Designing a minibinder against RecX

The site on bacterial regulatory protein RecX poses a problem of mixed chemistry. Aromatic and aliphatic side chains lie among charged groups and exposed backbone, so a binder must cover greasy surface without depriving polar atoms of their partners.

Target sequence: MRNNDEMDLAIKYALRFGEIAVRQGFISRQQLRESLEEQVSNESYLRLRPRKLIGEILFEQGWMNQNQIEIVLQEIANNRR

Starting binder, 78 residues: GDEEVRRILARAERKLRRVVRSGAPREEIAYWIWYYRLRLPKDVRERNPGASEEEVQRRIKAAEEELRRIVRRVLREA

All structures and outcomes here come from computation, and none from experiment.

The binder's second helix supplies most of the starting interface. Its Tyr31, Trp32, Trp34, Tyr35 and Leu38 cover a surface that includes target Leu53, Phe59, Ile69 and Leu73, while its Glu27 and Glu28 rest against target Tyr13. From the first helix, Lys15 and Ser22 hydrogen-bond to target Gln74 and Arg80, respectively. Each design mutates the best binder so far, called the template, and is compared with it.

1. True or false: Tyr35 to Leu with Leu38 to Met strengthens binding. Prediction: true, binding improves greatly. Leu35 gives up tyrosine's hydrogen bond to target Glu70 and its contact with Leu73, but reaches Ile69. Met38 stays on target Phe59 and leaves Gln66. A compact aliphatic residue at 35 may fit this patch better, though neither mutation is tested alone and contacts also shift elsewhere. This design becomes the template.

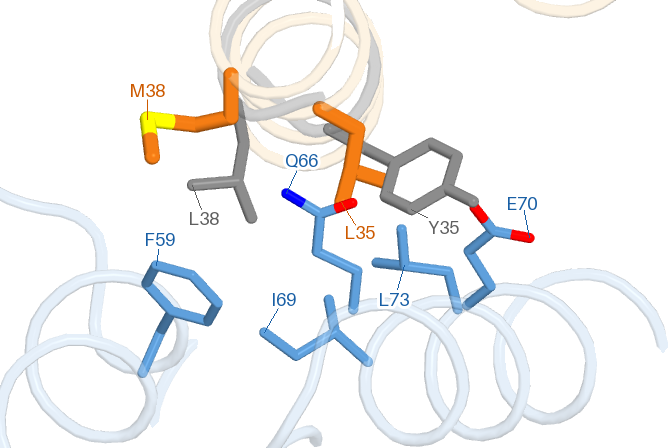
Tyr35 to Leu and Leu38 to Met, with old side chains gray, new ones orange, and target residues, including Phe59, Ile69 and Glu70, blue. Only one of the repeated predictions is pictured each time, with dashes for its possible hydrogen bonds; only those that persist from model to model count as bonds in the text.

2. Is Ala30 to Leu with Met38 to Ala expected to increase affinity? Prediction: no, a large decrease is expected. In the template, Ala30 touches target Leu53 and Met38 touches target Phe59. The mutant cannot be placed reliably, so crowding at 30 and lost packing at 38 are only possible explanations.

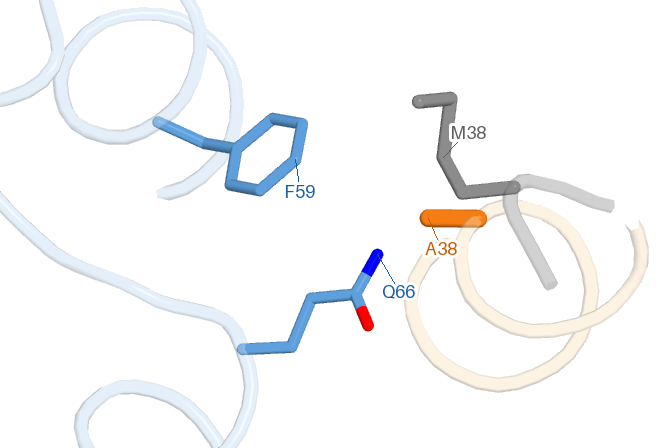
Met38 to Ala, beside target Phe59 and Gln66.

3. What does Leu35 to His with Met38 to Ile do to affinity? Prediction: it lowers it sharply. No trustworthy bound structure emerges. Polar histidine may suit the space by target Gln66, Ile69 and Glu70 poorly, or branched isoleucine may meet target Phe59 less easily than flexible methionine does.

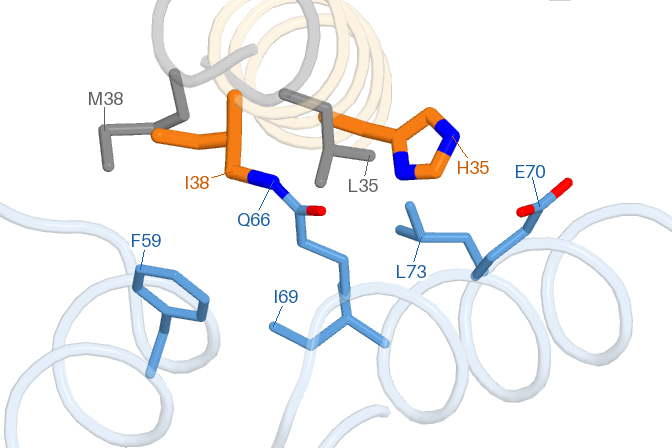
Leu35 to His and Met38 to Ile, with target Phe59, Gln66, Ile69 and Glu70.

4. Is binding stronger or weaker with Glu28 to Met and Trp32 to Tyr? Prediction: much weaker. The template's Glu28 hydrogen-bonds to target Tyr13 and pairs with Arg80, while its Trp32 covers target Glu70 and Leu73. The mutations remove a charge and shrink a ring, but the new arrangement is too uncertain to show which matters.

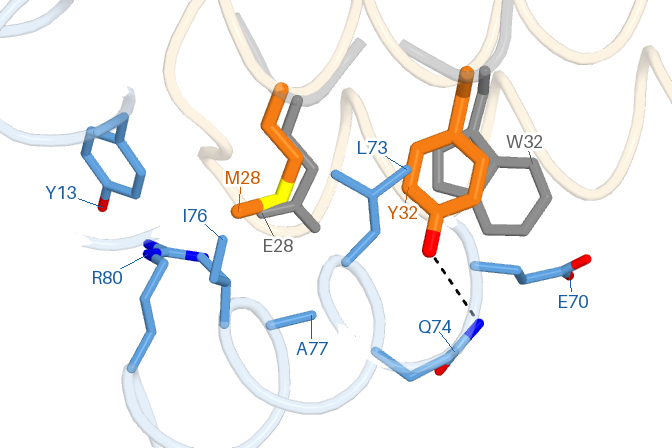
Glu28 to Met and Trp32 to Tyr, with target Tyr13, Glu70, Leu73 and Arg80.

5. True or false: Ile8 to Val with Trp34 to Ser strengthens binding. Prediction: false; binding gets weaker. Position 8, in the binder's first helix, makes no lasting target contact with either residue. Trp34 spans target Leu53, Glu56, Phe59 and Ile69, whereas serine reaches only Glu56. Its new hydrogen bond there probably cannot repay the lost nonpolar coverage.

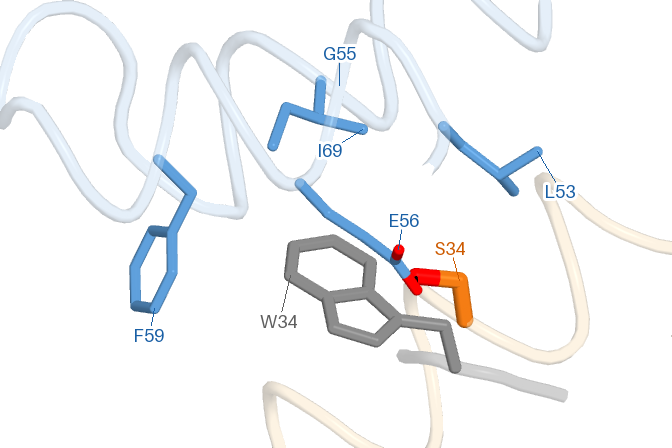
Trp34 to Ser, with target Leu53, Glu56, Phe59 and Ile69.

6. Is Glu28 to Asp with Leu35 to Arg expected to increase affinity? Prediction: no, a steep drop is expected. The new contacts cannot be assigned with confidence. Shorter aspartate might fall short of target Tyr13 and Arg80, and arginine brings a charge to where leucine meets target Ile69. Either could be costly.

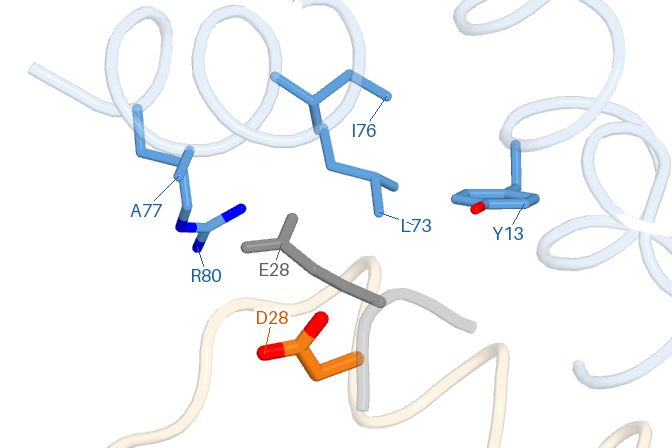
Glu28 to Asp, near target Tyr13, Leu73 and Arg80.

7. What does Tyr31 to Gln do to affinity? Prediction: it raises it. Glutamine loses the ring's contacts with target Tyr13, Phe17 and Ile69 and a hydrogen bond to the Ile54 backbone. It still lies against target Leu53, Gly55 and Leu73 and bonds to the Gly55 backbone. Binder Lys15 and Ser22 also regain hydrogen bonds to target Gln74 and Arg80, lost in design 1, so the smaller residue may let the binder settle better. Gln31 joins the template.

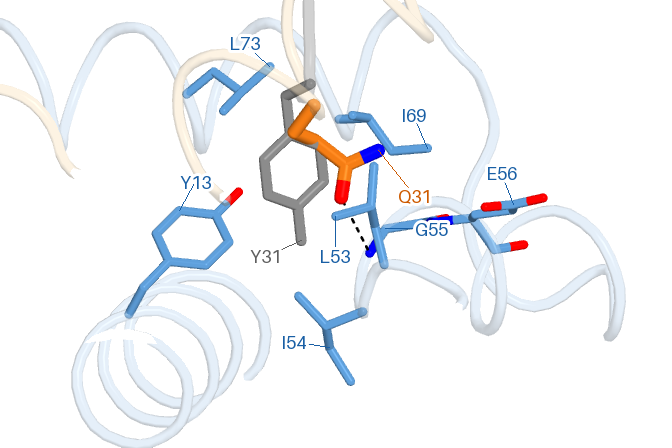
Tyr31 to Gln, among target Tyr13, Leu53, Gly55 and Leu73.

8. Is binding stronger or weaker with Ala24 to Gly? Prediction: neither; about equal. This binder loop residue only grazes target Arg80 in either form, so its methyl group appears to add little. The template keeps alanine.

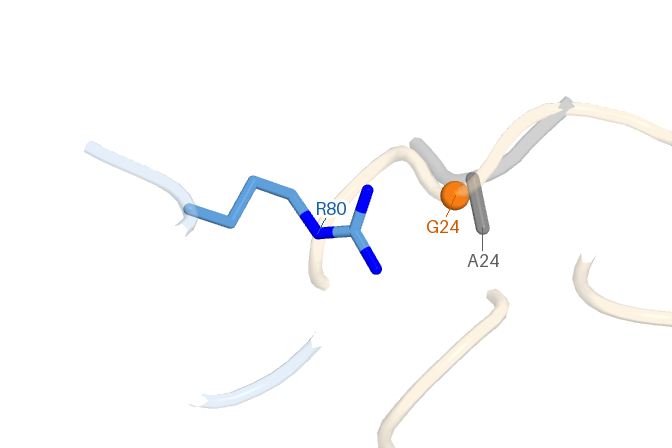
Ala24 to Gly, near target Arg80.

9. True or false: Gln31 to Asn with Trp34 to Ser strengthens binding. Prediction: false; binding weakens. Asn31 touches target Tyr13, Leu53 and Leu73 but here lacks the hydrogen bond to the Gly55 backbone. Ser34 again bonds to target Glu56 while abandoning Phe59 and Ile69. The resemblance to design 5 points toward the missing tryptophan.

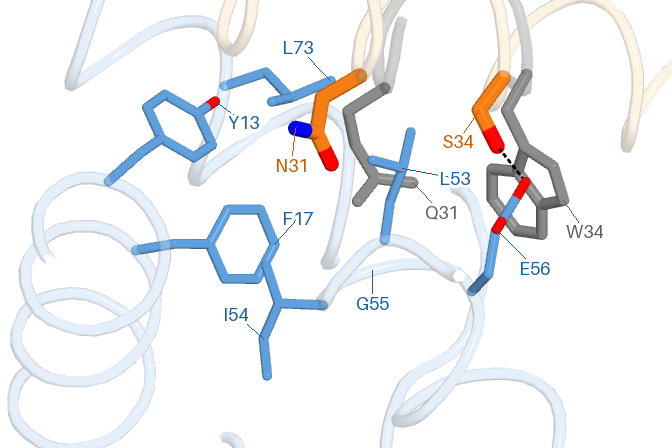
Gln31 to Asn and Trp34 to Ser, with target Tyr13, Leu53, Gly55 and Glu56.

10. Is Arg26 to Ile with Trp34 to Tyr expected to increase affinity? Prediction: no, a large decrease is expected. Arg26, early in the second helix, forms a salt bridge with target Glu6, whereas isoleucine finds no stable partner. Tyr34 contacts target Leu53 and Glu56 but misses Phe59 and Ile69. Both losses may contribute.

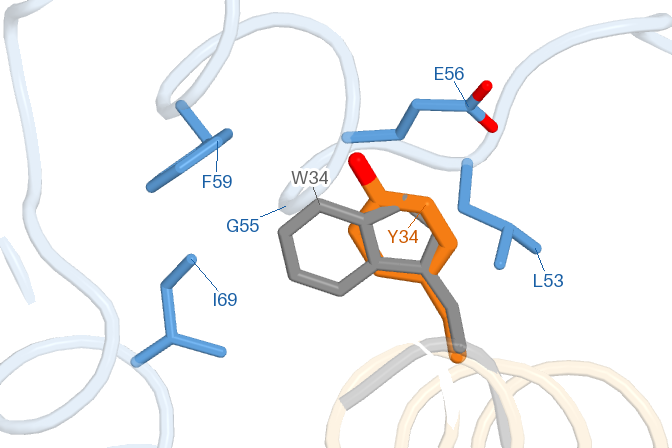
Trp34 to Tyr, with target Leu53, Glu56, Phe59 and Ile69.

11. What does Arg39 to Asn do to affinity? Prediction: nothing meaningful; affinity holds steady. A salt bridge with target Glu70 gives way to a hydrogen bond with target Gln66. The two may be of similar worth, or both may matter little. Arg39 stays in the template.

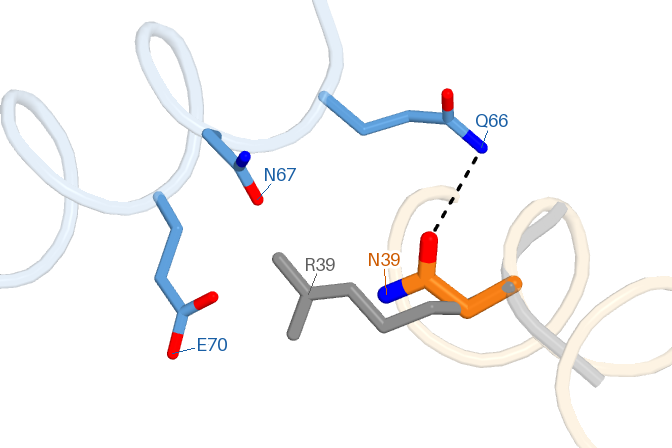
Arg39 to Asn, beside target Gln66, Asn67 and Glu70.

12. Is binding stronger or weaker with Gln31 to Leu and Leu35 to Arg? Prediction: much weaker. Leu31 adds contacts with target Phe17 and Ile69, but its side chain cannot hydrogen-bond to the Gly55 backbone. Arg35 trades packing against target Gln66 and Glu70 for a salt bridge with Glu70. Covering a backbone group without pairing it, or losing leucine's fit at 35, may outweigh these gains.

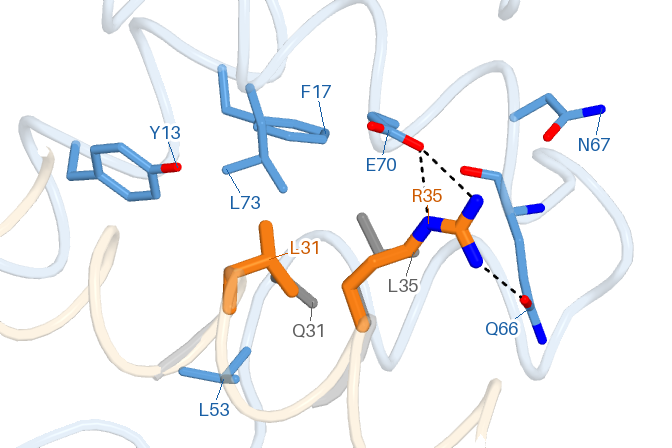
Gln31 to Leu and Leu35 to Arg, with target Phe17, Leu53, Gln66 and Glu70.

13. True or false: Lys15 to Arg with Met38 to Arg strengthens binding. Prediction: false; binding is essentially unchanged. Arg15 loses lysine's hydrogen bond to target Gln74 and merely brushes that area. Arg38 rests on target Phe59 as methionine does, perhaps because its long hydrocarbon stem serves similarly. Neither mutation is kept.

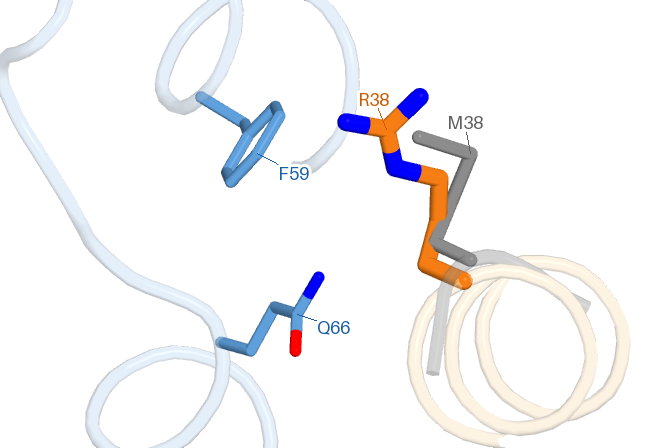
Met38 to Arg, beside target Phe59 and Gln66.

14. Is Gln31 to Asn alone expected to increase affinity? Prediction: no; no real change is expected. The shorter amide retains contact with target Leu53 and Leu73 and the hydrogen bond to the Gly55 backbone. Design 9 differs from this one only by Trp34 to Ser, which ties its predicted loss to that mutation. The template keeps Gln31.

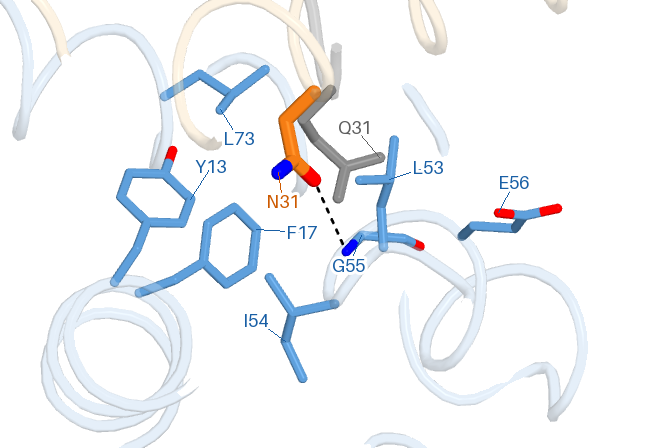
Gln31 to Asn, among target Leu53, Gly55 and Leu73.

15. What does Ala30 to Glu with Gln31 to Glu do to affinity? Prediction: it raises it. Glu30 touches target Leu53, as alanine does. Glu31 preserves glutamine's contacts and adds hydrogen bonds to target Tyr13 and the Glu56 backbone. A carboxylate is a good acceptor for hydroxyl and backbone NH groups, which may explain the gain, although neither mutation is isolated. Target Arg2 also gains a salt bridge with binder Glu27, while lying near the like charge of binder Arg26. Both mutations enter the template.

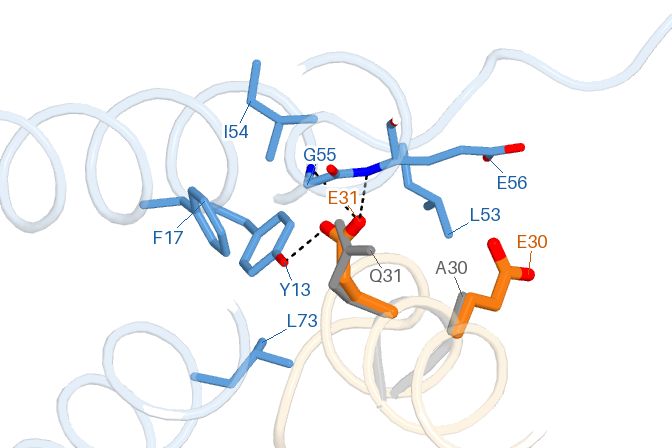
Ala30 to Glu and Gln31 to Glu, with target Tyr13, Leu53, Gly55 and Glu56.

16. Is binding stronger or weaker with Glu28 to Tyr and Glu30 to His? Prediction: weaker. Tyr28 loses the salt bridge with target Arg80 but adds packing and backbone hydrogen bonds around Leu73 and Ala77. His30 stays on target Leu53. Elsewhere, binder Lys15 and Glu27 lose their links to target Gln74 and Arg2. The lost polar contacts may outweigh the new ones, and either mutation could be responsible.

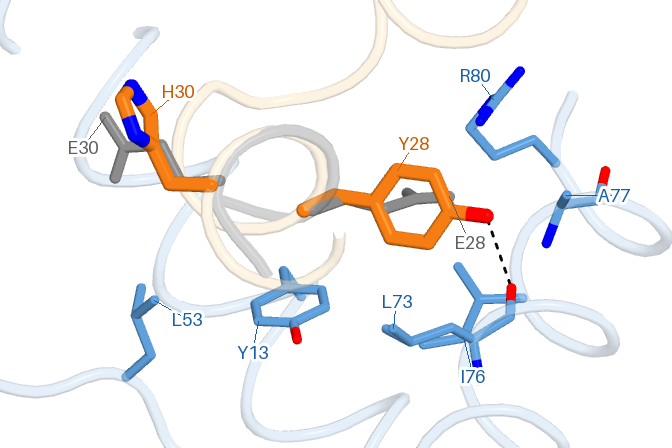
Glu28 to Tyr and Glu30 to His, with target Leu53, Leu73, Ala77 and Arg80.

17. True or false: Ala24 to Ser with Glu28 to Leu strengthens binding. Prediction: false; binding stays about the same. Ser24, like alanine, hardly meets target Arg80. Leu28 gives up the salt bridge to that arginine, stays on target Tyr13 and reaches Leu73, Ile76 and Ala77. Nonpolar packing seems to offset the lost polar contacts. The template is unchanged.

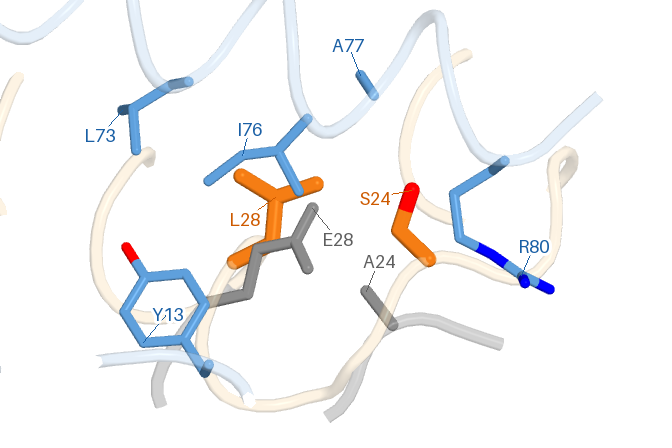
Ala24 to Ser and Glu28 to Leu, with target Tyr13, Leu73, Ile76 and Arg80.

18. Is Ala24 to Glu expected to increase affinity? Prediction: no, a decrease is expected. Where alanine only skims target Arg80, glutamate lies against it and forms a salt bridge, and binder Trp32 gains contact with target Gln74. These contacts do not explain the decline. The mutation is dropped.

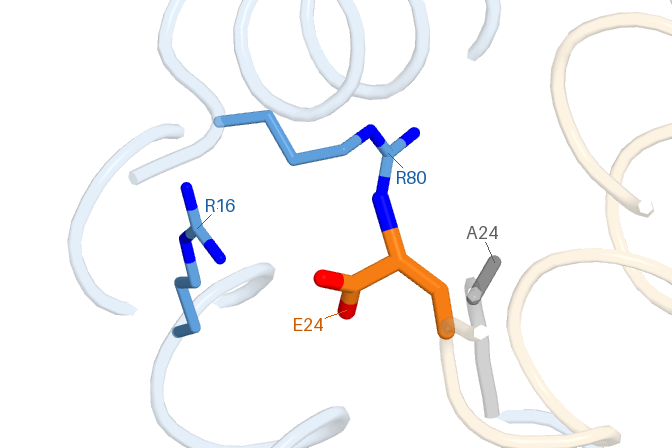
Ala24 to Glu, near target Arg16 and Arg80.

The best binder overall is design 15, predicted to bind far better than the start. It carries Ala30 to Glu, Tyr31 to Glu, Tyr35 to Leu and Leu38 to Met.

Final sequence: GDEEVRRILARAERKLRRVVRSGAPREEIEEWIWLYRMRLPKDVRERNPGASEEEVQRRIKAAEEELRRIVRRVLREA

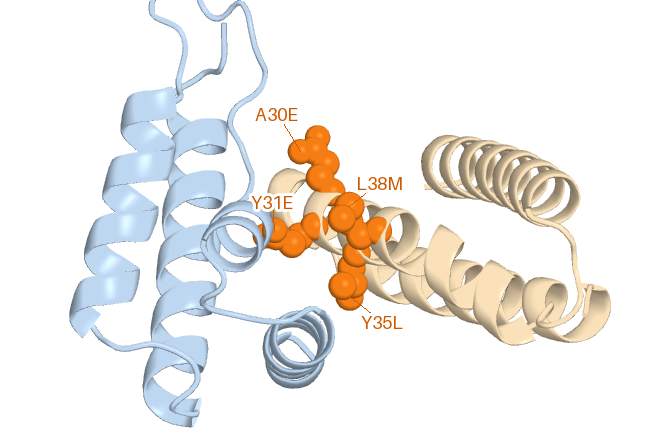
The whole final complex, with the target pale blue, the binder pale orange and side chains that differ from the start as orange spheres.

For this target, the predictions favor a helix that combines nonpolar packing with a polar residue at binder position 31, facing the target backbone at Gly55. Glutamine there outperforms tyrosine, asparagine roughly matches glutamine, and glutamate, introduced with Glu30, does best. They also favor tryptophan at 34, covering target Phe59 and Ile69, and leucine at 35, introduced with Met38. Position 38 appears to accept a long, flexible side chain, methionine or arginine, against target Phe59. Binder Trp32 covers target Glu70 and Leu73 and seems worth keeping, though it is only replaced as part of a pair. At 28, glutamate pairing with target Arg80 and leucine packing nearby appear comparable.

The predictions argue against serine at binder position 34 and glutamate at 24, where small neutral residues are tolerated. With less certainty, because each comes with a second mutation, they also discourage leucine at 31, tyrosine at 32 or 34, and histidine or arginine at 35. A new salt bridge or broader packing does not by itself ensure higher predicted affinity at this site.